User: The target is an ACT domain-containing protein from Eubacteriales.

Target sequence: MLVNQLAVFLENRKGRLKELAGVLAKEKIDILTLSIADTEDFGIVRFITTDNARASSILRDEGFTVTETELIGVEIGDVPGALAKVLKALADGDISIEYLYSYSRTGGNAIILFKVKEVGRALDVLSRADVRVLDKAL

Starting binder: SPLNLFFNFAIEYLREEGFDEEDEEEIIREFFRWLREQGISIGSLSAEELLEYFKEFVEEYRNQ

Predicted complex (target, then binder):
Amino acid sequence: MLVNQLAVFLENRKGRLKELAGVLAKEKIDILTLSIADTEDFGIVRFITTDNARASSILRDEGFTVTETELIGVEIGDVPGALAKVLKALADGDISIEYLYSYSRTGGNAIILFKVKEVGRALDVLSRADVRVLDKAL
Amino acid sequence: SPLNLFFNFAIEYLREEGFDEEDEEEIIREFFRWLREQGISIGSLSAEELLEYFKEFVEEYRNQ
């Protein structure tokens, strides 16, 4: 299954990021992982929460512009070279990764989250490389 | 702020024009790149002016 990601555009990232985190904390919604993409003019915060539907609704009510994206999640072992193996498989299959980031569970395997244009083809490539694709919510 | 209003209107516009939500972030990033390539300073623009430029950009983007 794909992992639902929220993204928020921040015109002034330093003040608005604190506000975003505070709003979710007040509503007892945890941010499981996040990644920040900065441009010269604005920032993009990409993140996954314990309740994306509520988080999205709450953030829109607070005046944030929220978009949703589906990511592929793969589970990798906590060993050297695990990420490199996944990246090699995707490169060998001619899959361009738009971006990626990770989520580590305490005492568990890491999850690599990434965005691609050709989801079906990417899933096929990963399956042929025996990469464990996440089949449930984080 | 003008940028915050712009983001909201831009996303609404893209959805009305039939773009996939999956592409919204990329289109916004490419728009700001396009503005810089045009030499346009965004600090002096209102949300309405940004949206007018955005609509022009989207038409060019669609005709690729």

All structures and binding effects here are computed estimates that only experiments could confirm.

The first mutant has Ile28Tyr and Phe32Glu in binder helix 2. Ile28 rests on target Phe9, and Phe32 on target Asp41 and Phe42. Is the predicted effect on affinity enhancing, neutral or detrimental?

Reply: Strongly detrimental, with no reliable bound arrangement. Glu32 would put a negative charge beside target Asp41, and Tyr28 may crowd target Phe9, but their effects cannot be separated. The starting design remains the running best.

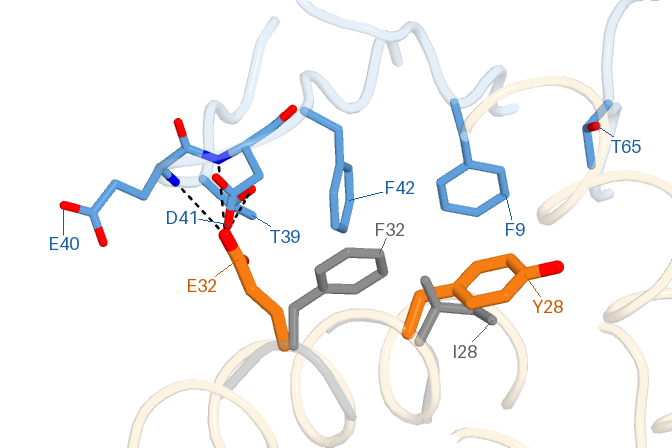
Phe32Glu and Ile28Tyr near target Phe9, Asp41 and Phe42, with old side chains gray, new ones orange and target residues blue. Only one of the repeated predictions is pictured each time, with dashes for its possible hydrogen bonds; some don't hold up in repeat predictions, and the text doesn't count them.

User: In helix 1, binder Leu3 touches target Glu11, and Phe7 touches target Phe9, Phe42 and Thr65. Do Leu3Ile and Phe7Leu push predicted affinity up or down?

Reply: Far down, again without a dependable binding mode, so neither is kept. Leucine may be too small to replace a ring bridging both target phenylalanines, though Ile3 could contribute.

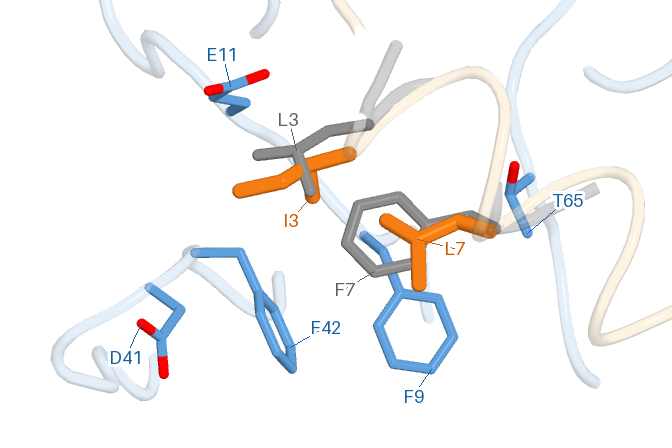
Phe7Leu and Leu3Ile near target Phe9, Glu11 and Phe42.

User: Binder Glu22 contacts target Thr69 and Glu70 and salt-bridges target Lys115, while Phe32 meets target Asp41 and Phe42. Would Glu22Gly with Phe32His leave predicted binding unaffected?

Reply: No, it would rise, making this the running best. Gly22 only grazes the target, but His32 contacts target Thr39 and Phe42 and hydrogen-bonds to target Asp41. A ring that also donates a hydrogen bond plausibly suits this acidic loop.

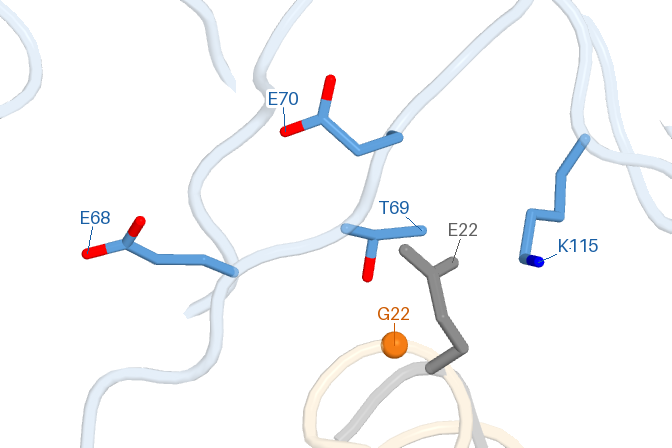
Glu22Gly near target Thr69, Glu70 and Lys115.

User: Binder Asn4 brushes target Glu11 and Thr65. Glu25 lies against target Phe9 and Ile44 and pairs with target Arg46. Do Asn4Tyr and Glu25Trp leave modelled binding unchanged?

Reply: No, it goes down, and both are dropped. Tyr4 reaches target Glu11, Arg16 and Gly63, and Trp25 spreads from target Phe9 to Ile44. The added contact may not repay the lost salt bridge.

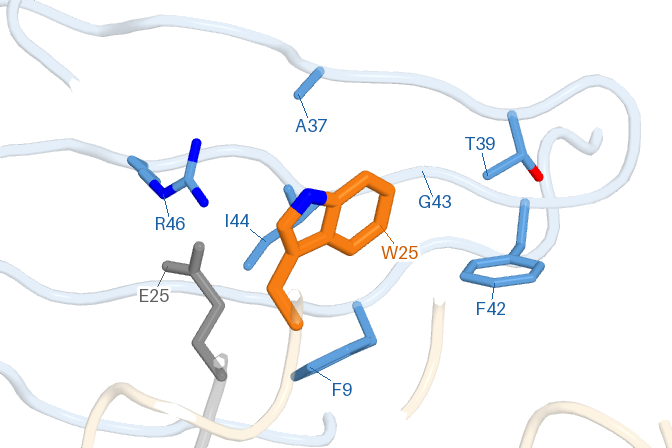
Glu25Trp near target Phe9, Ile44 and Arg46.

User: Binder Asn8 hydrogen-bonds to target Thr65, which binder Ile11 also touches. How would you classify the predicted effect of Asn8His with Ile11Val?

Reply: Neutral, so the running best stands. His8 makes a backbone hydrogen bond with target Thr65 and Val11 still touches it, which probably explains the tolerance.

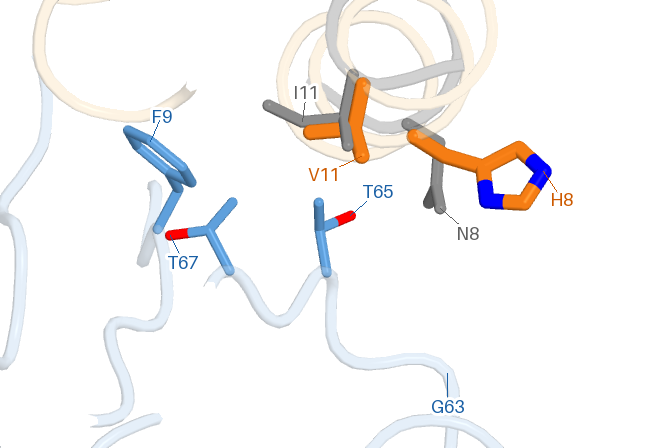
Asn8His and Ile11Val near target Phe9 and Thr65.

User: Binder Asn4 has only glancing contacts. Arg29 touches target Ile44 and pairs with target Glu98, but sits near target Arg46. Which way do Asn4Arg and Arg29Leu move predicted affinity?

Reply: Up, and both join the running best. Leu29 nestles against target Phe42 and Ile44, plausibly trading charge repulsion for hydrophobic contact. Arg4 reaches target Glu11 but also the like-charged Arg16, so its share is unclear.

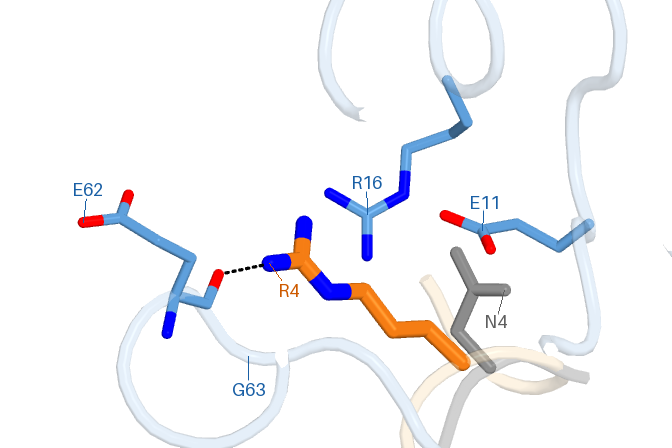
Asn4Arg near target Glu11 and Arg16.

User: Binder Glu24 leans on target Thr67, and binder loop residue Ile42 on target Asp41. Is it true that Glu24Ala with Ile42Val would leave predicted binding unaffected?

Reply: No, it would rise, giving a new running best. Ala24 skims target Phe9 and Thr67, while Val42 still meets target Asp41. The contacts do not clearly explain the gain; perhaps a small, uncharged residue at 24 fits more easily.

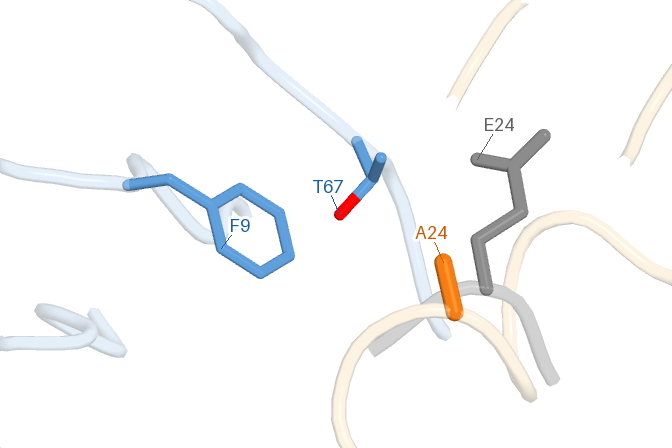
Glu24Ala near target Phe9 and Thr67.

User: Binder Ile11 now contacts target Phe9, Thr65 and Thr67, and Ala24 skims target Phe9 and Thr67. Do Ile11Phe and Ala24Lys leave computed binding unchanged?

Reply: No, it falls sharply, and both are discarded. Phe11 keeps the same partners, and Lys24 just brushes target Thr67. Binder Glu25 loses contact with target Ala7 and Thr69, suggesting that the added bulk shifts the fit.

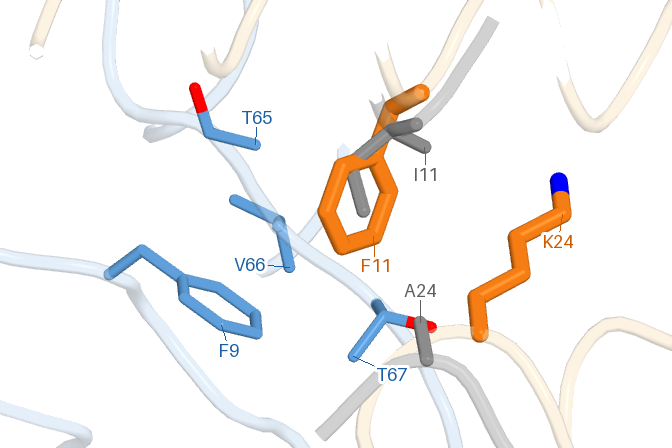
Ile11Phe and Ala24Lys near target Phe9, Thr65 and Thr67.

User: Binder Glu21 salt-bridges target Arg60 and hydrogen-bonds to the backbone of target Glu68. His32 hydrogen-bonds to target Asp41. Are Glu21Asp and His32Phe predicted to be enhancing, neutral or detrimental?

Reply: Detrimental, so neither stays. The shorter Asp21 keeps the backbone bond but loses the salt bridge, while Phe32 touches target Asp41 and Phe42 without hydrogen bonding. Either loss could matter.

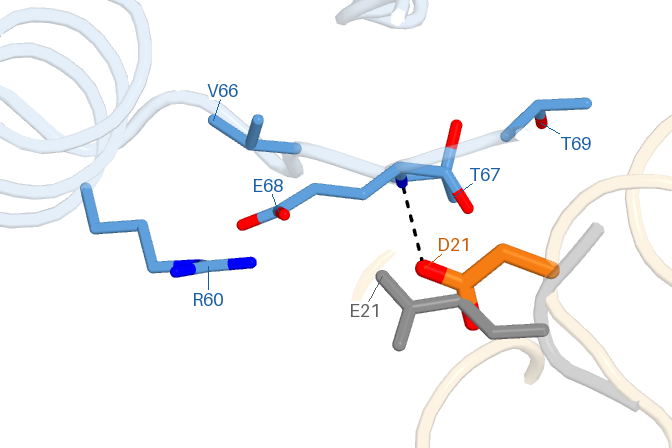
Glu21Asp near target Arg60, Thr67 and Glu68.

User: Binder Phe7 contacts target Phe9, Glu11, Phe42 and Thr65, and Leu29 contacts target Phe42 and Ile44. Do Phe7Tyr and Leu29Pro push predicted affinity up or down?

Reply: Steeply down, and the running best holds. Tyr7 loses target Phe42, and Pro29 loses target Ile44. Proline cannot donate a backbone hydrogen bond, so it probably also distorts helix 2.

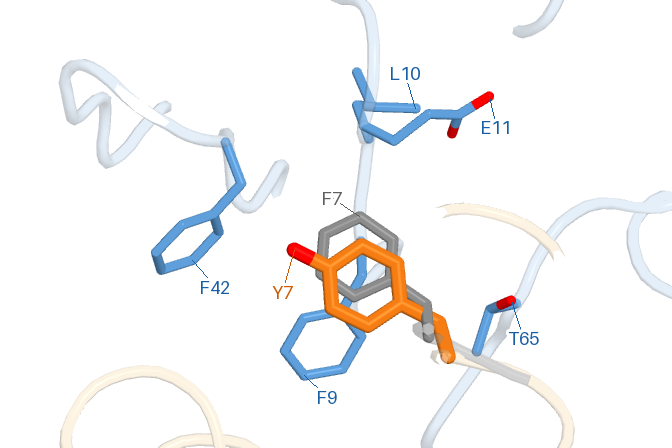
Phe7Tyr near target Phe9, Glu11 and Phe42.

User: Binder Ile11 sits against target Phe9, Thr65 and Thr67, and Arg36 pairs with target Glu40. Would Ile11Met with Arg36Tyr leave modelled binding unaffected?

Reply: No, it would drop, so both are left behind. Met11 loses target Thr65, and Tyr36 finds no lasting partner. Looser packing, the missing salt bridge or both may be responsible.

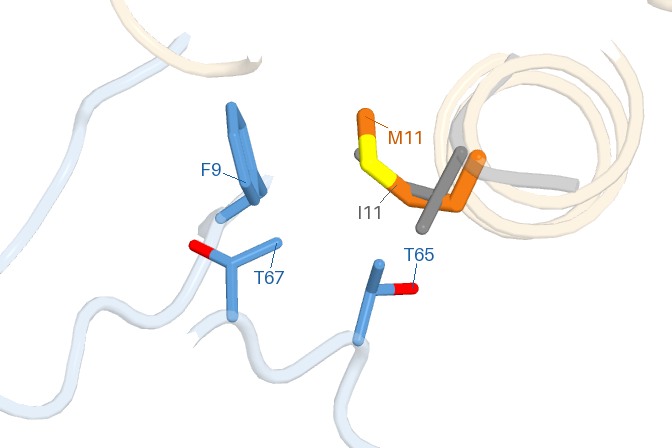
Ile11Met near target Phe9, Thr65 and Thr67.

User: Neither binder Pro2, in helix 1, nor Gly43, in a loop, consistently touches the target. Do Pro2Arg and Gly43Lys leave predicted binding unchanged?

Reply: Yes, essentially, and they are not adopted. Arg2 remains without a partner. Lys43 salt-bridges target Asp41, but water may compete with such a peripheral pair.

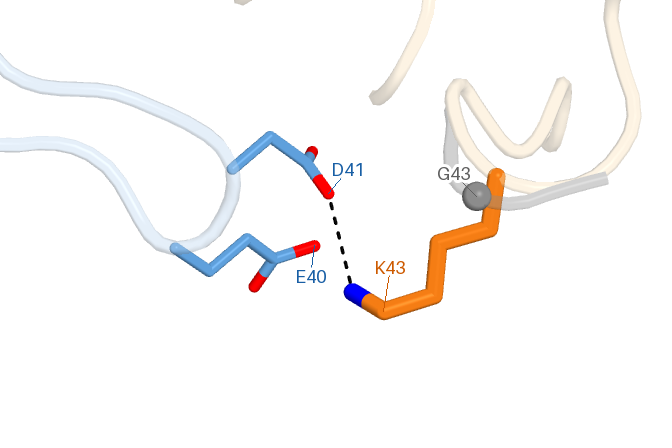
Gly43Lys near target Glu40 and Asp41.

User: Binder Ser1 grazes target Glu11, and Leu29 rests on target Phe42 and Ile44. How would you classify the predicted effect of Ser1Ala with Leu29Pro?

Reply: Strongly detrimental, and neither is kept. Ala1 has no steady contact, and Pro29 retains only target Ile44. Both Pro29 mutants fare very poorly with different companion edits, pointing to helix disruption as the likely cause.

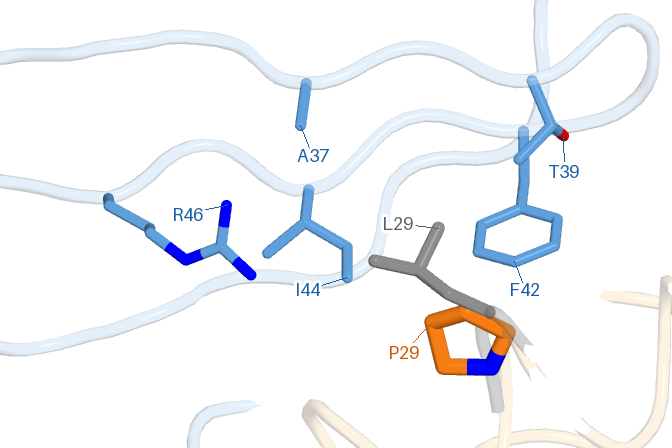
Leu29Pro near target Phe42 and Ile44.

User: With binder Ser1 grazing target Glu11, and Ile11 against target Phe9, Thr65 and Thr67, which way do Ser1Glu and Ile11Val move predicted affinity?

Reply: Neither direction, it seems, so the running best stays. Glu1 brushes target Glu11 and Arg13. Val11 loses target Phe9 but keeps both threonines, so a compact branched side chain again appears sufficient.

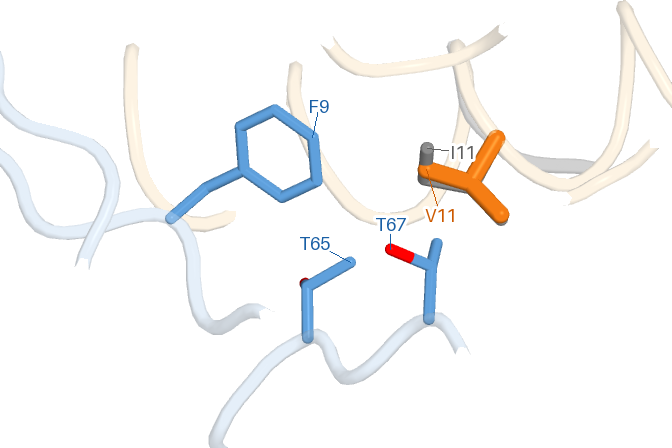
Ile11Val near target Phe9, Thr65 and Thr67.

User: Binder Arg4 lies near the like-charged target Arg16, and Asp23 pairs with target Lys117. Is it true that Arg4Glu with Asp23Tyr would leave computed binding unaffected?

Reply: Yes, essentially, and neither is carried forward. Glu4 salt-bridges target Arg16 but sits near the acidic target Glu11, while Tyr23 gives up its predecessor's salt bridge. Gains and losses may cancel, or both positions may matter little.

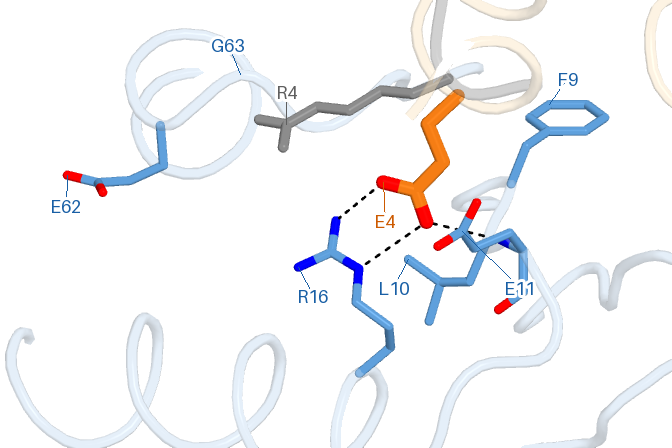
Arg4Glu near target Glu11 and Arg16.

User: Binder Ile11 contacts target Phe9, Thr65 and Thr67, and Glu21 engages target Arg60, Thr67 and Glu68. Do Ile11Phe and Glu21Asn leave predicted binding unchanged?

Reply: No, it drops sharply, so both are set aside. Asn21 keeps only the backbone bond to target Glu68. Phe11 keeps its partners, but binder Glu25 again loses target Ala7 and Thr69. The ring may be too bulky, with the lost salt bridge possibly adding to the cost.

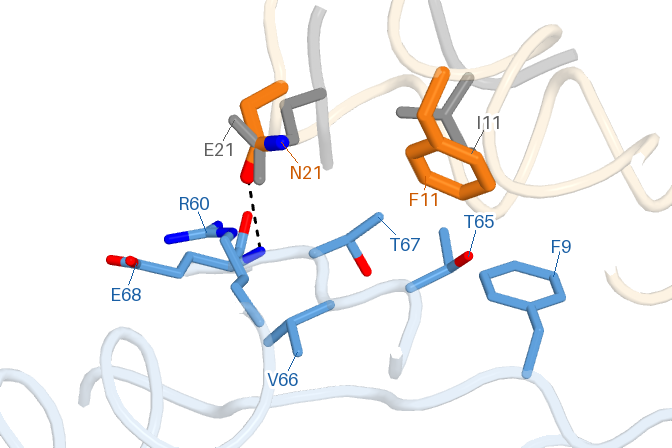
Ile11Phe and Glu21Asn near target Phe9, Arg60, Thr67 and Glu68.

User: Which design is best overall, and what does this target want from a binder?

Reply: The best carries Asn4Arg, Glu22Gly, Glu24Ala, Arg29Leu, Phe32His and Ile42Val. It is predicted to bind far better than the start, with a confidently modelled interface.

Final sequence: SPLRLFFNFAIEYLREEGFDEGDAEEIILEFHRWLREQGISVGSLSAEELLEYFKEFVEEYRNQ

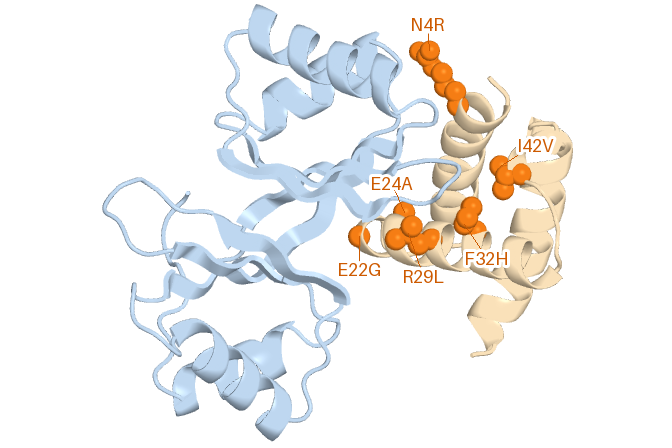
The final complex, with the target pale blue, the binder pale orange and side chains that differ from the start as orange spheres.

The predictions favor a hydrophobic center of binder Phe7, Ile11, Ile28 and Leu29 over target Phe9, Phe42 and Ile44. Position 11 suits isoleucine or valine, and the best design has small residues at 22 and 24.

Around that center, they favor matched polar partners: binder Glu21 with target Arg60, Glu25 with target Arg46, His32 with target Asp41 and possibly Arg36 with target Glu40. Binder positions 1, 2, 4, 8, 23 and 43 look more permissive.

Because the edits come in pairs, individual effects remain inferences. The predictions most clearly disfavor proline at binder position 29 and phenylalanine at 11. They also caution against replacing Phe7 or Ile28, placing an acid at 32, or giving up the salt bridges at 21 and 25.